# Mutating a nanobody against an OmpR/PhoB-type domain protein

The target was an OmpR/PhoB-type domain-containing protein from Enterobacterales: MDKTIFGYYIEPDVYFDINKRMLVNVDKNIRSHSYSPVTLRETMFHLLVYLLENAKGNIISNSDILLNVWDNYGLSSSNQRLWQVMNALKIKLNSVGVTEDFIMRVESKGYYVRENLVNILYTNKKSSFAGNHSDADQVIY

The starting binder was a nanobody: QLQLVESGGGLVQAGGSMRLSCAASRNFDVLSIGWHRQAPGKQRELVAKIIGDYEFYADSVKGRFTISRDNTKNTVYLQMNSLKVEDTAVYYCAAKDLDTYETYWGQGTQVTVSS

The two are predicted to dock like this:
């Protein structure tokens, strides 16, 4: 199967663009005080991706998060660091319209995300615009 | 420049059906595409949209309207059944670009539902 995840749609109105590391509110109505797009820095981006891949309806422990978001990237890790980045992530999610209870802490167990709010966006498309490649002299494959 | 062109509007009796079409002037990667409407003296409101493989509908049209798309024709459709006088509005096609997040609007097509 030739599918690639290009993003997530977080209900009601938020698109997470994996390639651009951006959160975008796709407001149903054009409002003058609509949310501004937000870019996620590297560790926060990896944290959100890890939660969306692994914590939908499942509690993921602090140690699993620290391993997969810090240690496996060669970064120093601690529960204090996790707490700081997690809180900053929640603030950024809320700033684009994601509900405050999207990421939930379960005392002494870890974190989970509300799975019913998450929709995985796959690309099945092999083309975007037909003019991106000229096939006159570029048949090398 | 990307343009969206609606068609299929007109006059219809209450209880009737109508199908709107929206064609894009070129192929492009779309984050969302759908339909909004604006009745006289009202704010423009979402009717239906497609994001990825997911369809979303305003509560006022659920079960009566169906959104669909034909990617081979760069066209999105709105099938409107069991039309009510309250559905009278200018219907706009709207698409949000996947790369720039800019929203493109059509010029609108009038739908008038008479009792």
């Amino acid at each position: 199967m030739d599918k690639t995840i290009f993003g997530y749609y977080i209900e009601p109105d938020v698109y997470f663009d994996i390639n651009k590391r951006m959160l975008v509110n796709v407001d149903k109505n054009i409002r003058s005080h609509s949310y501004s797009p937000v870019t996620l820095r590297e560790t926060m981006f990896h944290l959100l991706v890890y939660l969306l891949e692994n914590a939908k309806g499942n509690i993921i422990s602090n140690s699993d998060i620290l391993l997969n978001v810090w240690d496996n990237y060669g970064l120093s890790s601690s529960n204090q660091r996790l707490w700081q980045v997690m809180n900053a992530l929640k603030i950024k999610l809320n700033s684009v319209g994601v509900t405050e209870d999207f990421i939930m802490r379960v005392e002494s167990k870890g974190y989970y995300v509300r799975e019913n709010l998450v929709n995985i966006l796959y690309t099945n498309k092999k083309s975007s615009f037909a003019g991106n490649h000229s096939d006159a002299d570029q048949v090398i494959y | 420049q990307l343009q969206l062109v609606e068609s299929g509007g007109g006059l219809v009796q209450a209880g009737g059906s109508m199908r709107l079409s929206c064609a894009a002037s070129r192929n492009f990667d779309v984050l969302s595409i759908g339909w909004h409407r604006q009745a006289p003296g009202k704010q423009r409101e979402l009717v239906a949209k497609i994001i990825g493989d997911y369809e979303f509908y305003a509560d006022s049209v659920k079960g009566r309207f169906t959104i669909s798309r034909d990617n081979t024709k760069n066209t999105v459709y709105l099938q409107m059944n069991s039309l009510k006088v309250e559905d009278t509005a200018v219907y706009y096609c709207a698409a949000k670009d996947l790369d720039t997040y800019e929203t493109y609007w059509g010029q609108g097509t009038q739908v008038t539902v008479s009792s």

The target site included strands bearing aromatic residues (Phe6, Tyr9, Tyr15, Phe129), other hydrophobic residues (Met22, Val24, Leu121) and polar ones (Asp17, Asn119). Its loops added Glu11, Lys20, Val26 and Lys28.

The structures and binding effects described here were all computed, and none was measured. Each variant was compared with the best design so far, called the reference. Numbering is sequential along each chain and follows no antibody scheme.

## Asp99→Phe

The starting design had no reliable placement on the target, so the partners of Asp99, in its CDR3 loop, were unknown. With phenylalanine there, the nanobody was predicted to bind more weakly. Its placement remained uncertain, leaving no contacts to explain the loss, and the mutation was dropped.

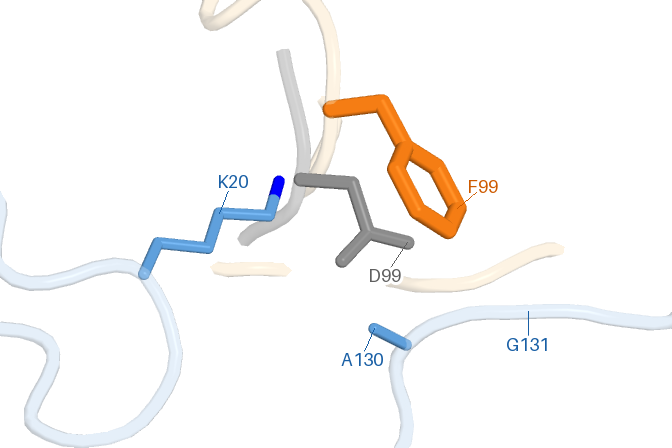
Asp99→Phe, with the old side chain in gray, the new one in orange, and target Lys20, Ala130 and Gly131 in blue. These views use one predicted model apiece and draw its polar contacts as dashes; a bond that most other predictions lack is treated as absent in the text.

## Thr100→Asp

Neighboring Thr100, also without known partners, became a negatively charged aspartate. This variant too was predicted to bind more weakly than the start, which remained the reference. No dependable pose emerged to suggest why.

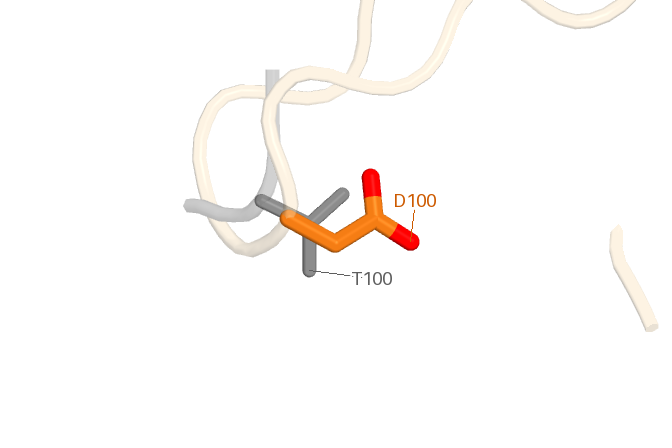
Thr100→Asp, with the old binder laid onto the new pose and no target residue near enough to draw.

## Ser32→Leu

In CDR1, the small, polar Ser32, whose contacts were likewise undefined, became leucine. The variant was predicted to bind far more tightly and became the reference. The nanobody now took a defined position, with Leu32 against target Val26. A hydrophobic side chain probably gave the loop a foothold that serine could not.

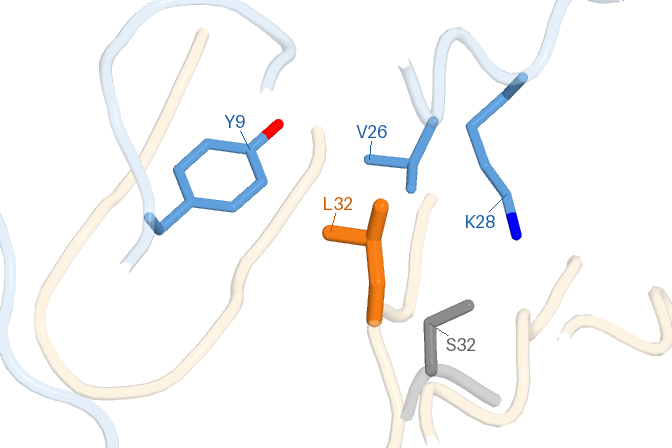
Ser32→Leu beside target Tyr9, Val26 and Lys28.

## Phe56→Ser/Lys96→Phe

Phe56 in CDR2, which had no consistent target contact, became serine, while Lys96 in CDR3, which lay against target Val26, became phenylalanine. The resulting nanobody was predicted to bind more tightly, and both mutations were carried forward.

In a shifted pose, Phe96 covered target Val24 and Val26, and binder Leu32 also reached target Tyr9. Ser56 made no lasting contact. An aromatic ring plausibly suited the valines better than a charged lysine did, although this variant did not separate the two mutations.

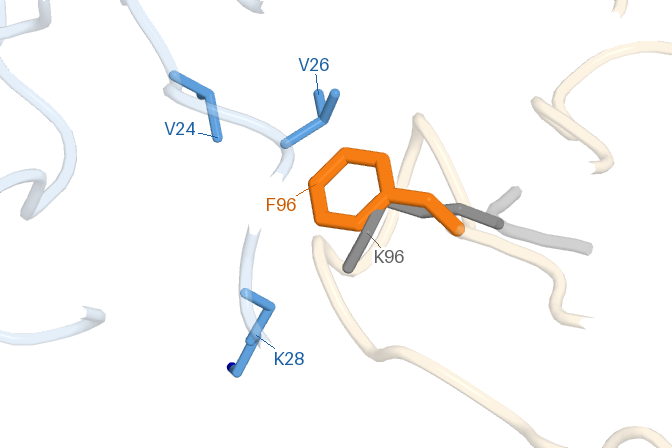
Lys96→Phe beside target Val24, Val26 and Lys28.

## Tyr101→Glu

Tyr101 in CDR3 rested on target Tyr15, Met22 and Val24 and hydrogen-bonded to target Asp17. With glutamate in its place, the nanobody was predicted to bind far more weakly, so tyrosine stayed. The pose changed, and Glu101 only grazed target Met22 and Pro37. Losing the ring's packing was a likely cause, perhaps compounded by repulsion from target Asp17.

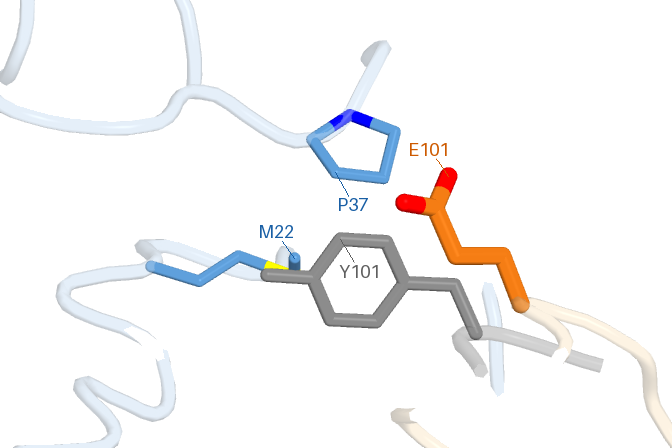
Tyr101→Glu near target Met22 and Pro37, with the old binder laid onto the new pose.

## Tyr101→Gly/Glu102→Arg

Glycine removed the same tyrosine side chain, and arginine reversed the charge of Glu102, which had no steady partner. The variant was predicted to bind much more weakly and was set aside.

Neither new residue held a contact. As the pose shifted, binder Leu32 lost target Tyr9 and binder Phe96 lost target Val26, though binder Ile51 gained target Tyr15. The missing tyrosine could account for the drop, but arginine may have contributed.

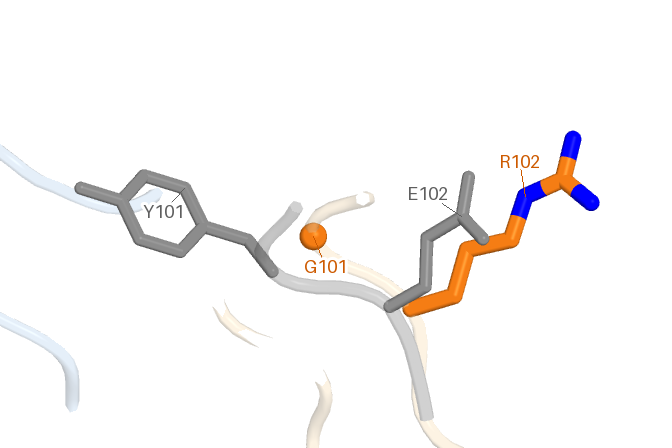
Tyr101→Gly/Glu102→Arg, with the old binder laid onto the new pose and no target residue near enough to draw.

## Leu32→Val/Tyr101→Arg

Leu32, which touched target Tyr9 and Val26, was shortened to valine, and arginine replaced Tyr101 on the patch around target Asp17. This combination was predicted to bind far more weakly, leaving the reference unchanged.

The pose shifted: Val32 kept only target Val26, while Arg101 lay against target Pro37. Arginine might seem a natural partner for aspartate, but no salt bridge appeared. Lost packing at either position may have mattered.

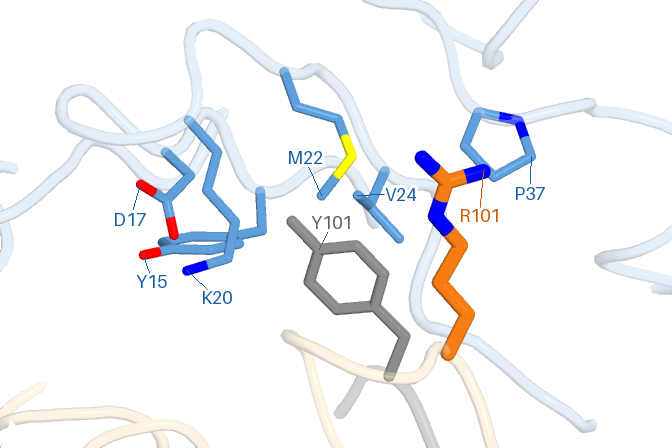
Tyr101→Arg with target Tyr15, Asp17, Met22, Val24 and Pro37.

## Leu32→Glu/Phe96→Tyr

Glutamate replaced Leu32 against target Tyr9 and Val26, and tyrosine replaced Phe96 over target Val24 and Val26. The nanobody was predicted to bind much more weakly, and neither mutation was kept.

Glu32 merely brushed the leucine's former partners, and Tyr96 sat on target Val26 and Lys28, away from Val24. The shifted pose added a salt bridge from binder Asp53 to target Lys3. Making both side chains more polar probably suited this hydrophobic surface poorly.

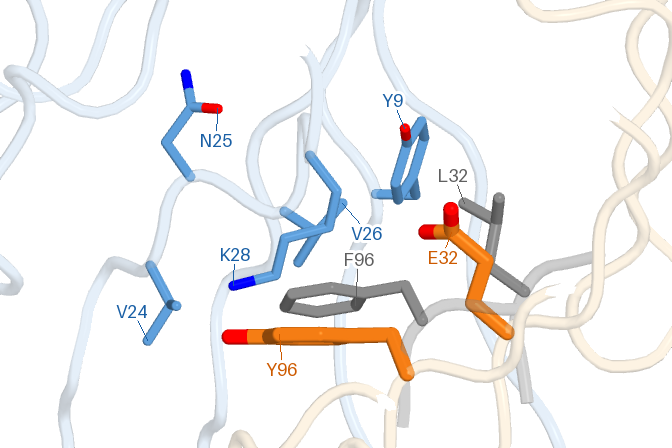
Leu32→Glu/Phe96→Tyr with target Tyr9, Val24, Val26 and Lys28.

## Ile51→Tyr/Leu98→Pro/Asp99→Asn

Before these mutations, Ile51 in CDR2 touched target Leu121. In CDR3, Leu98 touched target Phe6 and Tyr15, and Asp99 held target Lys20 through a salt bridge and a backbone hydrogen bond. The variant was predicted to bind more tightly and became the reference.

In a new pose, Tyr51 packed against target Tyr9 and Leu121 and hydrogen-bonded to target Glu11 and Asn119. Pro98 retained target Tyr15, and Asn99 kept the backbone bond without the salt bridge. Tyrosine's mix of packing and hydrogen bonding may have outweighed the lost contacts, but the gain belonged to the three mutations together.

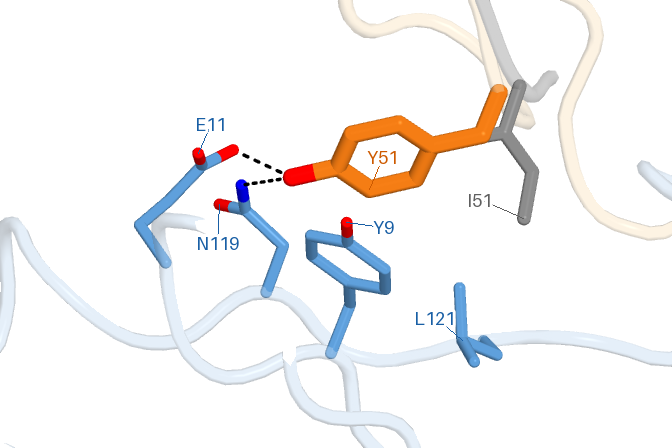
Ile51→Tyr with target Tyr9, Glu11, Asn119 and Leu121, the old binder laid onto the new pose.

## Tyr101→Phe

Tyr101 now lay against target Tyr15, Asp17, Lys20, Met22 and Val24, still hydrogen-bonded to Asp17. Phenylalanine removed only its hydroxyl. The variant was predicted to bind far more weakly and was discarded.

In a different pose, Phe101 kept target Lys20, Met22 and Val24 but lost Tyr15 and Asp17. This suggested that a ring alone was insufficient, and that the hydrogen bond helped to seat it.

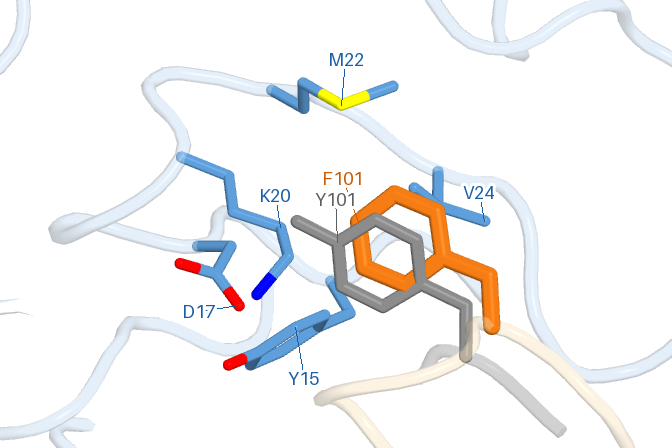
Tyr101→Phe among target Tyr15, Asp17, Lys20, Met22 and Val24.

## Thr103→Trp

Thr103 in CDR3, which touched target Lys28, was enlarged to tryptophan. The nanobody was then predicted to bind much more weakly, so threonine remained. Trp103 reached target Val26 as well as Lys28, but the overall pose changed. Its own contacts did not explain the loss; its bulk may have disturbed the fit elsewhere.

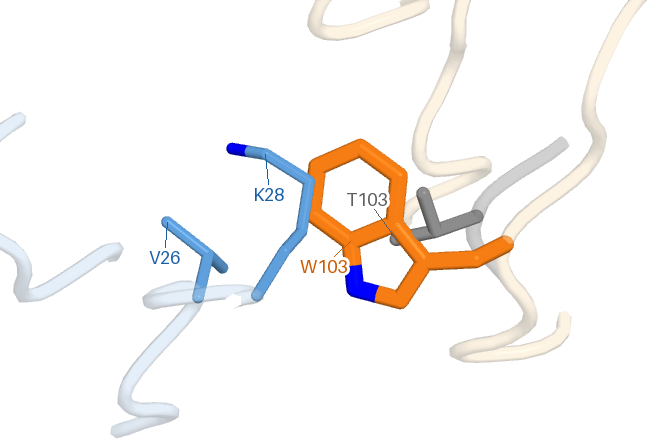
Thr103→Trp beside target Val26 and Lys28.

## Arg26→Asn/Leu32→Phe/Tyr101→Phe

Removal of the Tyr101 hydroxyl, the partner of target Asp17, was combined with two CDR1 mutations. Arg26, which skimmed target Phe129, became asparagine, and Leu32, on target Tyr9, became phenylalanine. The variant was predicted to bind more weakly and was not adopted.

The nanobody sat differently, with Asn26 free of steady contacts and Phe101 again lacking the hydrogen bond. Phe32 spread across target Phe6, Tyr15, Val26 and Leu121. That packing may be why the loss was milder than with Tyr101→Phe alone, though its effect was not isolated.

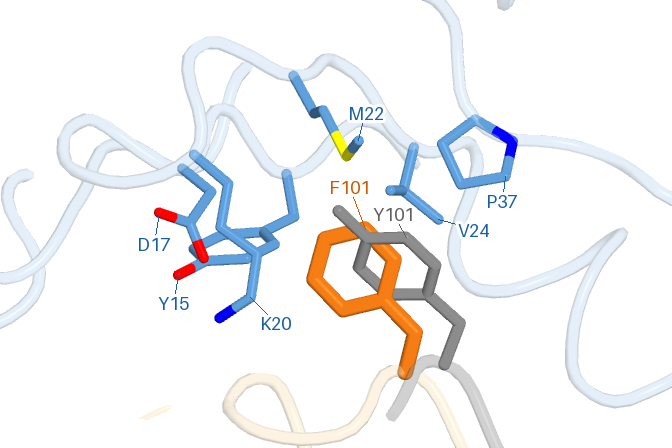
Tyr101→Phe with target Tyr15, Asp17, Met22 and Pro37, the old binder laid onto the new pose.

## Asp29→Arg/Tyr101→Gly/Thr103→Asp

Asp29 in CDR1 only just reached target Ser127, Tyr101 occupied the patch around target Asp17, and Thr103 touched target Lys28. With all three replaced, the nanobody was predicted to bind far more weakly, and the reference stood. The variant could not be placed reliably. Losing Tyr101 was a plausible cause, given the other substitutions there.

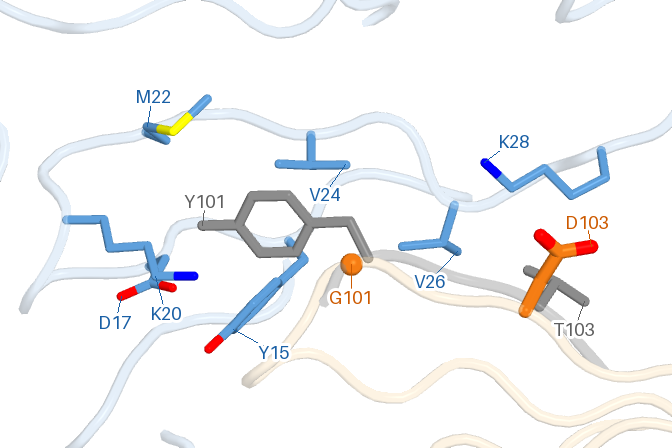
Tyr101→Gly/Thr103→Asp near target Tyr15, Asp17, Val24 and Lys28, with the variant laid onto the earlier pose.

## Phe96→Lys

Phe96, by now against target Tyr15, Val24 and Val26, was returned to its original lysine. This reversion was predicted to bind much more weakly and was rejected. No well-defined pose remained. As a single mutation, it supported the idea that the ring's hydrophobic packing helped hold this interface together.

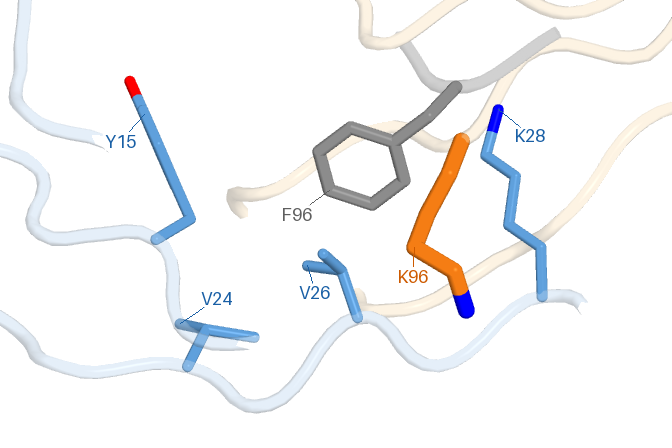
Phe96→Lys beside target Tyr15, Val24, Val26 and Lys28.

## Ala95→Val/Phe96→Lys

The same reversion was paired with valine at Ala95, a CDR3 residue in marginal contact with target Phe129. Again the variant was predicted to bind far more weakly, and it was dropped. In an altered pose, Val95 had no stable partner and Lys96 touched only target Val26. The added hydrophobic bulk apparently could not replace the ring next door.

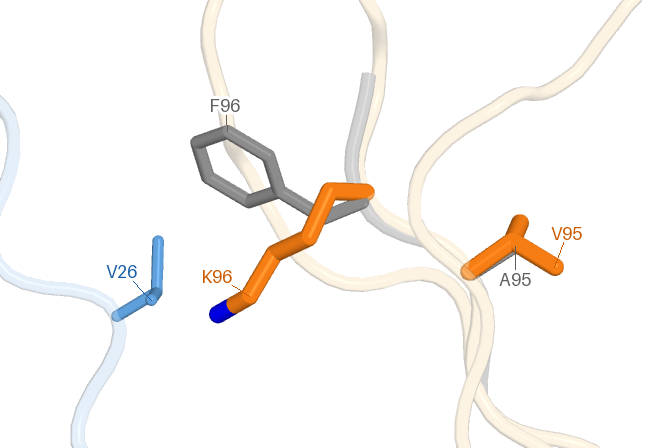
Ala95→Val/Phe96→Lys near target Val26, with the old binder laid onto the new pose.

## Leu32→Arg/Tyr54→Thr/Pro98→Asp

Charged residues replaced Leu32, on target Tyr9, and Pro98, on target Tyr15. In CDR2, threonine replaced Tyr54, which leaned on target Asn119. The nanobody was predicted to bind much more weakly, and none of these mutations was retained. Its position became too uncertain to assign contacts. Charges were probably poor substitutes for nonpolar packing against the target's tyrosines, although losing binder Tyr54 may also have counted.

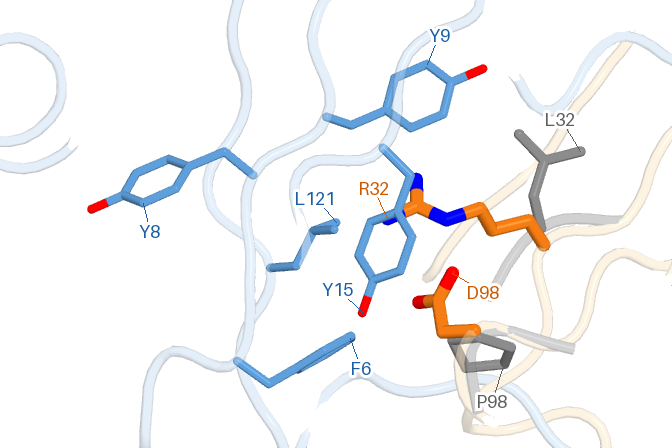
Leu32→Arg/Pro98→Asp near target Phe6, Tyr9, Tyr15 and Leu121, with the variant laid onto the earlier pose.

## Ile33→His/Tyr51→Asn/Asn99→Val

This variant altered all three CDRs. Ile33 had packed against target Phe129, Tyr51 had engaged target Tyr9, Glu11, Asn119 and Leu121, and Asn99 had made a backbone hydrogen bond with target Lys20. It was predicted to bind far more weakly than the reference, which was kept.

In the shifted pose, His33 had no steady contact, and binder Leu4, Cys22 and Ala24 also lost target Phe129. Asn51 kept target Leu121 and bonded to the backbone of target Tyr122, while Val99 met target Tyr141. Disrupted packing around target Phe129 and the loss of binder Tyr51 were both plausible causes.

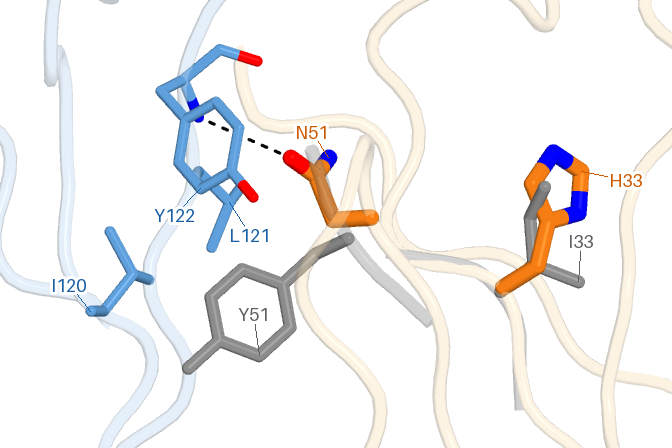
Ile33→His/Tyr51→Asn near target Ile120, Leu121 and Tyr122, with the old binder laid onto the new pose.

## The final design and what the predictions favor

The best design carried Ser32→Leu/Ile51→Tyr/Phe56→Ser/Lys96→Phe/Leu98→Pro/Asp99→Asn. It was predicted to bind far more tightly than the start, through a confidently modelled interface.

Its sequence was: QLQLVESGGGLVQAGGSMRLSCAASRNFDVLLIGWHRQAPGKQRELVAKIYGDYESYADSVKGRFTISRDNTKNTVYLQMNSLKVEDTAVYYCAAFDPNTYETYWGQGTQVTVSS

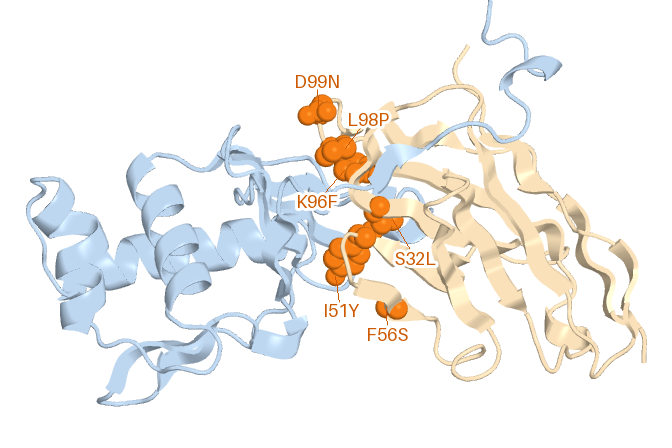
The final complex, with the target in pale blue, the binder in pale orange, and side chains that differ from the start as orange spheres.

Against this target, the predictions favor hydrophobic packing supported by well-placed hydrogen bonds. The clearest preferences are for phenylalanine at binder position 96, over target Tyr15, Val24 and Val26, and tyrosine at 101, with its hydroxyl reaching target Asp17. Leucine is favored at binder position 32, beside target Tyr9. Tyrosine at 51 appears to suit target Glu11 and Asn119, though that position was only changed alongside others.

The modelled interface also enclosed target Phe129 among binder residues including Leu4, Cys22, Ala24, Phe28, Ile33 and Val76. Binder Phe28 and Val30 made backbone hydrogen bonds with target Phe129 and Ser127, respectively, so this region is probably worth preserving.

The predictions argue against replacing binder Tyr101, even with phenylalanine, and against lysine at 96 or tryptophan at 103. On the weaker evidence of combined mutations, they also disfavor a charged side chain at 32.